The starting design is a 77-residue minibinder modelled against a helix-turn-helix transcriptional regulator from Paenibacillus.

Target: MLSLLVESGPETPTLQRESRAEIYVEQVIDFIEMNFSQKITIEDIAHLIGLNRSYLCSLFKQQMNISIQDYLIRYRMDMAAKMLGSTDLSIGDIARSVGYADPLLFSKMFKKVKGASPKHYRSATALT

Starting design: MSLEEQVRQFTEEMKKTPEYQKASPEKKREFEEMAKKYLALAKKMKNPTEVEQRRVLRRMNQQAYKIFGTGLIYGLQ

Predicted starting complex, target first:
Amino acid sequence: MLSLLVESGPETPTLQRESRAEIYVEQVIDFIEMNFSQKITIEDIAHLIGLNRSYLCSLFKQQMNISIQDYLIRYRMDMAAKMLGSTDLSIGDIARSVGYADPLLFSKMFKKVKGASPKHYRSATALT
Amino acid sequence: MSLEEQVRQFTEEMKKTPEYQKASPEKKREFEEMAKKYLALAKKMKNPTEVEQRRVLRRMNQQAYKIFGTGLIYGLQ
């Protein structure tokens, strides 16, 4: 019946109608992109979507190959990197703007994800 | 702007990132192969809607996160 779906194997991109799993994953991503600057927990996302937390985590990992928590962290650090290169905001202000109350934790995580401290990252971006 | 042009623009902007530039040859090859597949998809799509175009680019970006741990946001060009 759906021969076109057979051609869309796991690594072949397609725009067929979304499966239920794909819909849930997009809802998680949309929530993160709209709310990354605020405190979010995986529990909050699961409650909003109406799913069991463990099921949502497994579903997201299966579809994305990274955890929801890792996706949130990476998204925040990418937004912070943009702010470091395009604004004069302090490191503390940028940390708060991307959802980190503790600028020391932010700086440690930023270095882990981006490979350099926020200060060094900003200096390197300004030179280019 | 056509979806084909947007896919090419995404590909070129990802290559400018430090994460791509320092990535292993295997990860660069994986990205190039993924980019080729999405370009082929974009060429096959007949008059894609804005929703369909956004979904294609979002899926490409999700693959970039899987490969490099980073992606593009708000037109990082």

The binder's third helix lies against target loop residues P13 and T14. Its fourth helix pairs arginines with target E18, E22, D30 and E33 and meets target M64 and Y71, and its tail reaches target D78 and M79. All structures and binding effects here are computed, not measured. Each variant is compared with the reference, the best design up to that point.

## Variant 1: Y38H/R58H

Binder Y38 rests on target P13, while R58 contacts target I29 and forms salt bridges with D30 and E33. The variant comes out ahead in the prediction and becomes the reference. H38 has no stable contact, and H58 lies against target E26 and I29, hydrogen-bonding to D30. The binder shifts and its R54 takes over the salt bridges, which may offset the lost arginine.

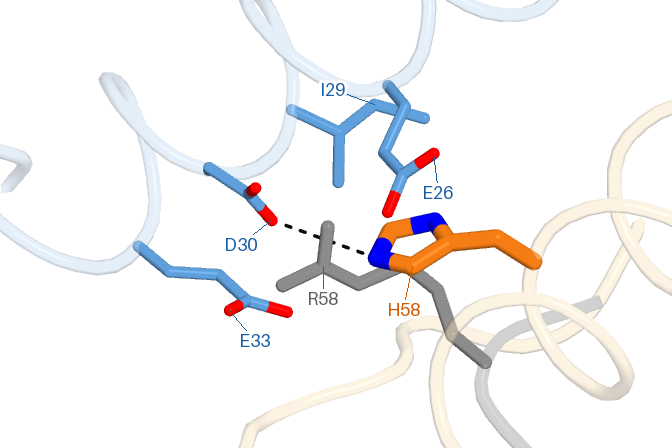
R58H near target E26, I29, D30 and E33, with the old side chain gray, the new one orange and target residues blue. Each close-up shows one of several predicted models, with close polar atoms joined by dashes; the text goes by what most predictions agree on, which may be fewer bonds.

## Variant 2: R55N/H58K

Binder R55 forms a salt bridge with target E18, and H58 contacts target E26, I29 and D30. In the prediction, this pair comes out behind. N55 only grazes target E26, and K58 keeps just a salt bridge to D30. Lost charge pairing or lost packing could be responsible.

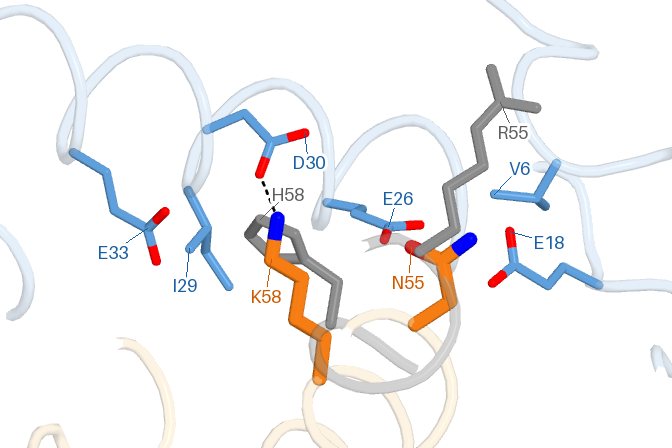
R55N/H58K near target E18, E26, I29, D30 and E33.

## Variant 3: R54K/Y65F/Y74L

Binder R54 pairs with target D30 and E33, Y65 sits against target M64, I66, Y71 and R74, and Y74 skims target E33, Y71 and Y75. The prediction puts the variant ahead, and all three swaps are kept. K54 retains target D30, and F65 retains M64, I66 and Y71. L74 settles against target Y75, D78, M79 and K82, plausibly burying more nonpolar surface, though the swaps are not separated here.

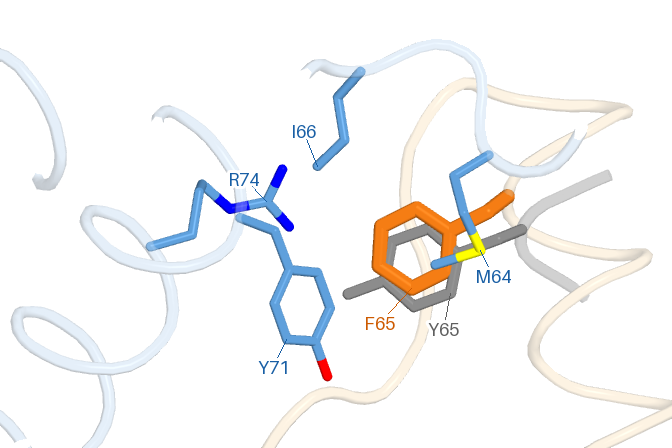
Y65F beside target M64, I66, Y71 and R74.

## Variant 4: M45L/E52L/Q62E

Binder M45 and E52 have no lasting target contacts. Q62 lies against target E22, V25 and M64, hydrogen-bonding to Q63 and the E22 backbone. This variant comes out far behind in the prediction and cannot be placed reliably on the target. Q62E is a likely cause, since it replaces a hydrogen-bond donor with a negative charge beside target E22.

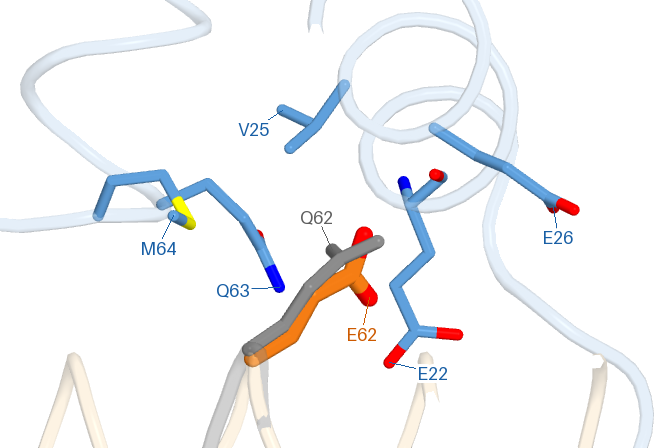
Q62E overlaid on the earlier binding position, near target E22, V25, Q63 and M64.

## Variant 5: L74Y

Binder L74, nestled against target Y75, D78, M79 and K82, reverts to tyrosine. The swap leaves the design far behind in the prediction. Y74 only brushes target Y75, suggesting that the site suits leucine better than a large, rigid ring. This isolated change supports a role for L74 in variant 3.

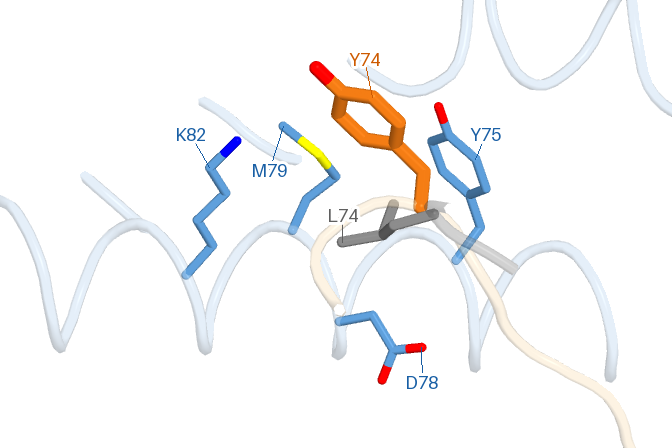
L74Y beside target Y75, D78, M79 and K82.

## Variant 6: E52P/L74I

Binder E52 makes no regular contact, whereas L74 occupies the patch around target Y75 and M79. The predicted result falls far behind the reference. P52 also lacks contacts, and I74 merely grazes target K82. Isoleucine's branching near the backbone may fit poorly, though proline could also disturb the fourth helix.

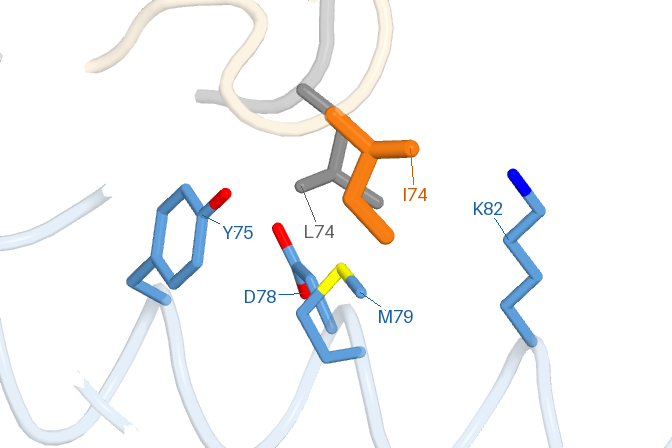
L74I beside target Y75, D78, M79 and K82.

## Variant 7: R59K/L74R

Binder R59 lightly touches target Q16, R17, E18 and E22, and L74 lies against target Y75, D78, M79 and K82. Together the swaps come out far behind in the prediction. No dependable binding arrangement emerges. Losing leucine's nonpolar fit is a plausible cause, but R59K may contribute.

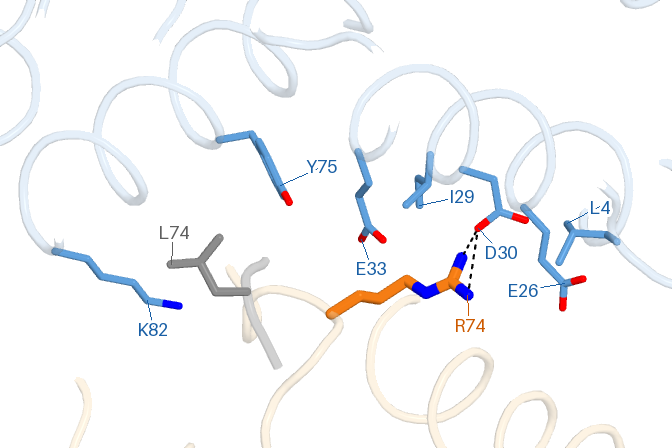
L74R shown with target residues including E33, Y75 and K82.

## Variant 8: K54R/R55Q

Binder K54 pairs with target D30, and R55 with target E18. The prediction places this variant far behind. R54 adds a salt bridge to target E33, but neutral Q55 makes only glancing contacts. Binder L74 also loses target Y75, D78 and M79, so the cost may extend beyond the missing E18 bridge.

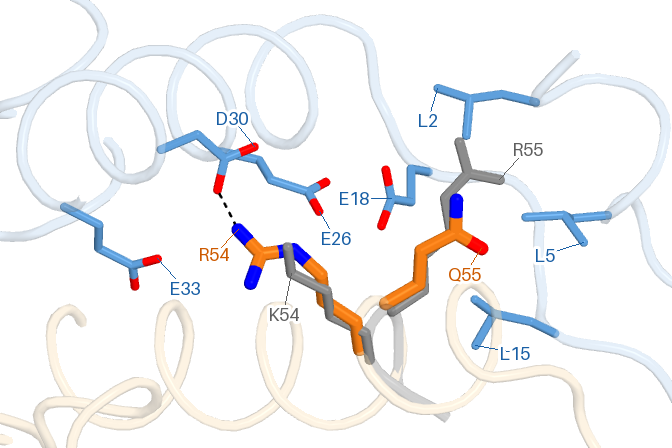
K54R/R55Q near target E18, E26, D30 and E33.

## Variant 9: G71D/Q77N

In the binder's tail, G71 grazes target R74, while Q77 contacts target E33 and hydrogen-bonds to Y75. The pair ends up far behind in the prediction, with no trustworthy placement. The tail may need glycine's backbone freedom, glutamine's reach, or both.

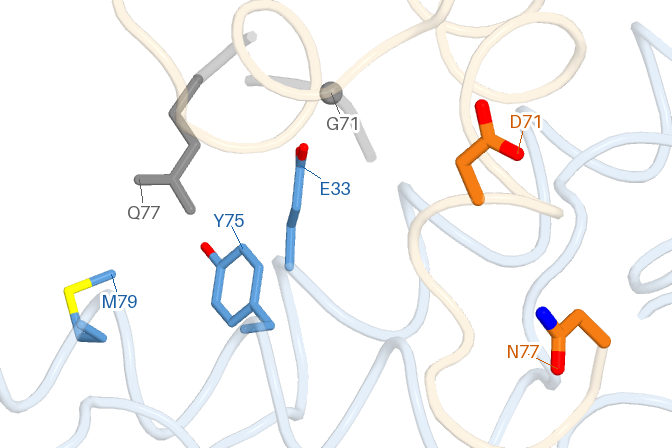
G71D/Q77N overlaid on the earlier binding position, near target E33, Y75 and M79.

## Variant 10: K44L/K66M/G71N

Binder K44 and G71 brush target P13 and R74, respectively, and the K66 backbone hydrogen-bonds to target N65. Here the prediction is far behind the reference, and the binder's position is uncertain. Replacing glycine may again restrict the tail, although losing two positive charges is another explanation.

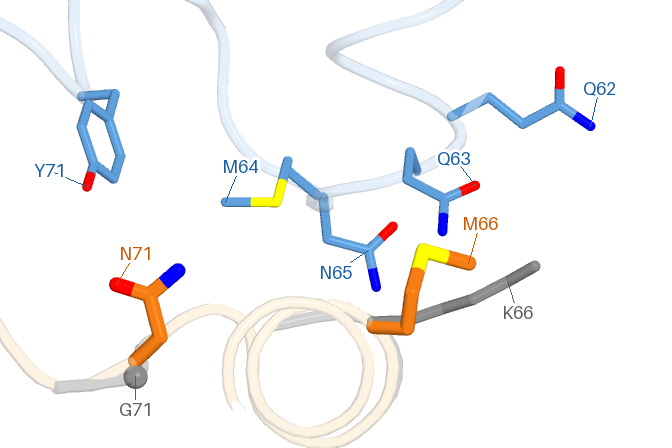
K66M/G71N overlaid on the earlier binding position, near target Q62, N65 and Y71.

## Variant 11: Q77E

Binder Q77 rests against target E33 and Y75, hydrogen-bonding to the latter. Glutamate comes out behind in the prediction. E77 only skims target K82, and binder L74 loses target Y75, D78 and M79. The terminal residue may therefore influence how the whole tail sits.

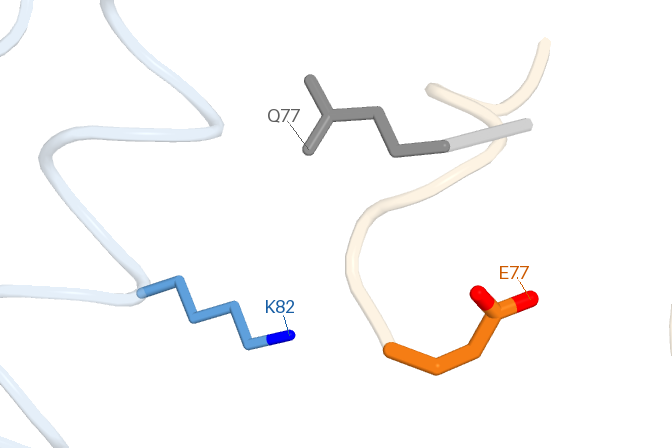
Q77E near target K82, with the old binder overlaid on the new binding position.

## Variant 12: L41V/I73Y

Binder L41 contacts target L15, and I73 lies against target Y71, R74 and Y75. This pair comes out ahead in the prediction and is carried forward. V41 keeps its contact, while Y73 adds target D78 to those of isoleucine. The broader ring may cover this helix better, but neither swap is tested alone.

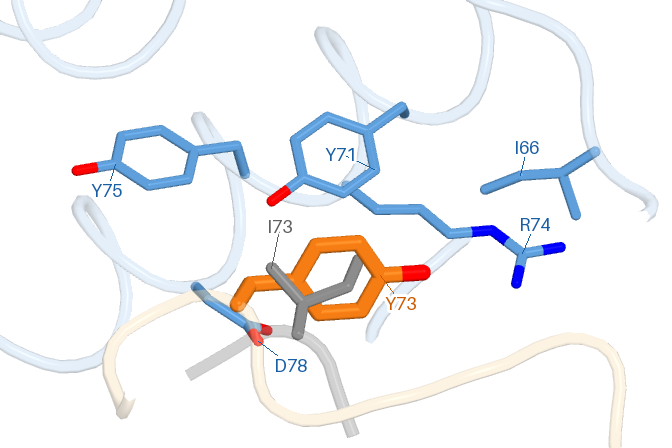
I73Y beside target Y71, R74, Y75 and D78.

## Variant 13: E52D

Binder E52, which has no persistent contact, is shortened to aspartate. The design moves ahead in the prediction, giving a new reference. D52 just reaches target L4. Binder H58 gains a hydrogen bond to target E26 but loses I29, and binder R59 gains one to the target R17 backbone. The benefit may be indirect.

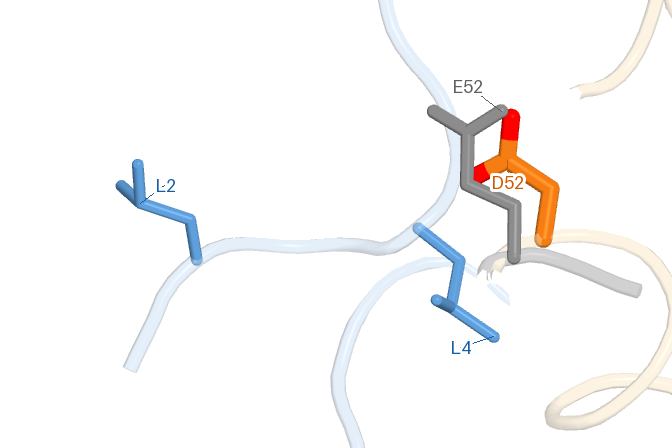
E52D near target L2 and L4.

## Variant 14: H38N

Binder H38 now rests on target L15. Asparagine comes out about level in the prediction, so H38 stays. N38 has no stable contact, suggesting that this interaction matters little. The hydrogen bonds gained in variant 13 also vanish, so they alone are unlikely to explain its advantage.

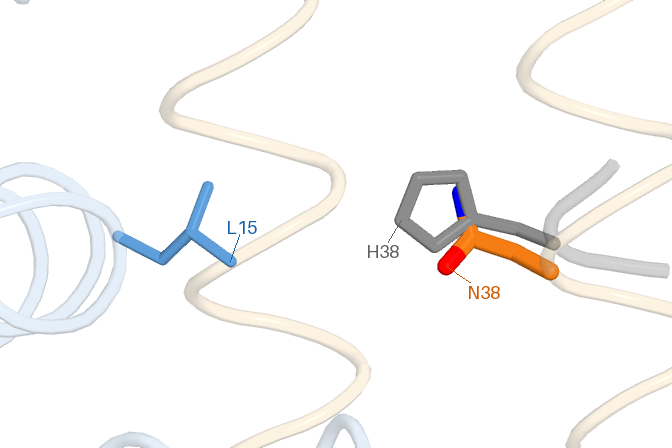
H38N near target L15.

## Variant 15: R55W/K66N

Binder R55 contacts target L4 and forms salt bridges with E18 and E26. K66 hydrogen-bonds to the target Q62 backbone and, through its own backbone, to target N65. The variant trails far behind in the prediction and has no reliable placement. Tryptophan cannot supply arginine's charge pairing, and asparagine may lack lysine's reach.

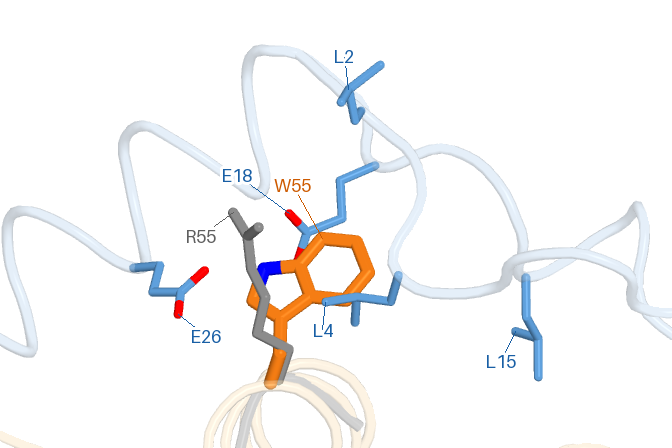
R55W overlaid on the earlier binding position, near target L4, E18 and E26.

## Variant 16: Q77H

In this reference, binder Q77 only brushes target K82. Histidine comes out behind in the prediction. H77 makes no lasting contact, binder R55 loses target L4, and binder H58 loses its hydrogen bond to target E26. The local contacts do not explain these distant changes.

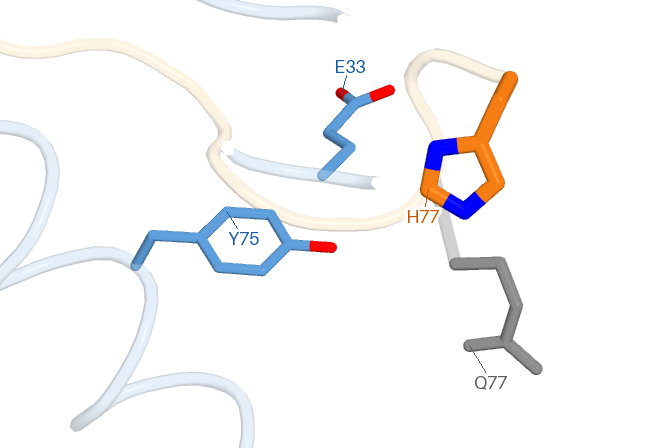
Q77H near target E33 and Y75, with the old binder overlaid on the new binding position.

## What the target favors

The best design is variant 13, which carries Y38H/L41V/E52D/R54K/R58H/Y65F/I73Y/Y74L. It comes out far ahead of the start in the prediction, with a confidently modelled interface.

Final design: MSLEEQVRQFTEEMKKTPEYQKASPEKKREFEEMAKKHLAVAKKMKNPTEVDQKRVLHRMNQQAFKIFGTGLYLGLQ

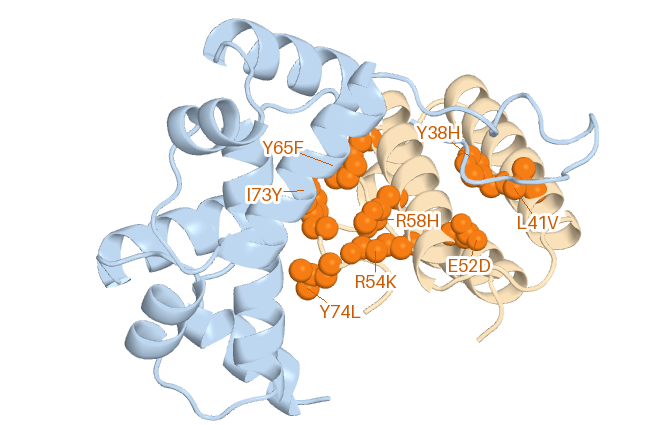
The final complex, with the target pale blue, the binder pale orange and side chains that differ from the start as orange spheres.

The predictions favor positive and hydrogen-bonding side chains along the fourth helix. Binder R55 and R59 pair with target E18, E22 and E26, H58 hydrogen-bonds to target E26, and Q62 and K66 reach the target backbone. Farther along, the favored designs use aromatic and nonpolar packing, with binder F65 against target M64, I66 and Y71, and binder Y73 against target Y71, R74, Y75 and D78. The clearest preference is for leucine at binder position 74, against target Y75, D78, M79 and K82. At the edge, binder V41 covers target L15, aspartate is preferred to glutamate at binder 52, and binder 38 tolerates asparagine.

The predictions argue against replacing binder L74 or Q77. They also disfavor removing the charge at binder 55, placing an acid at 62, or replacing G71 or K66, although those swaps occur only in combinations.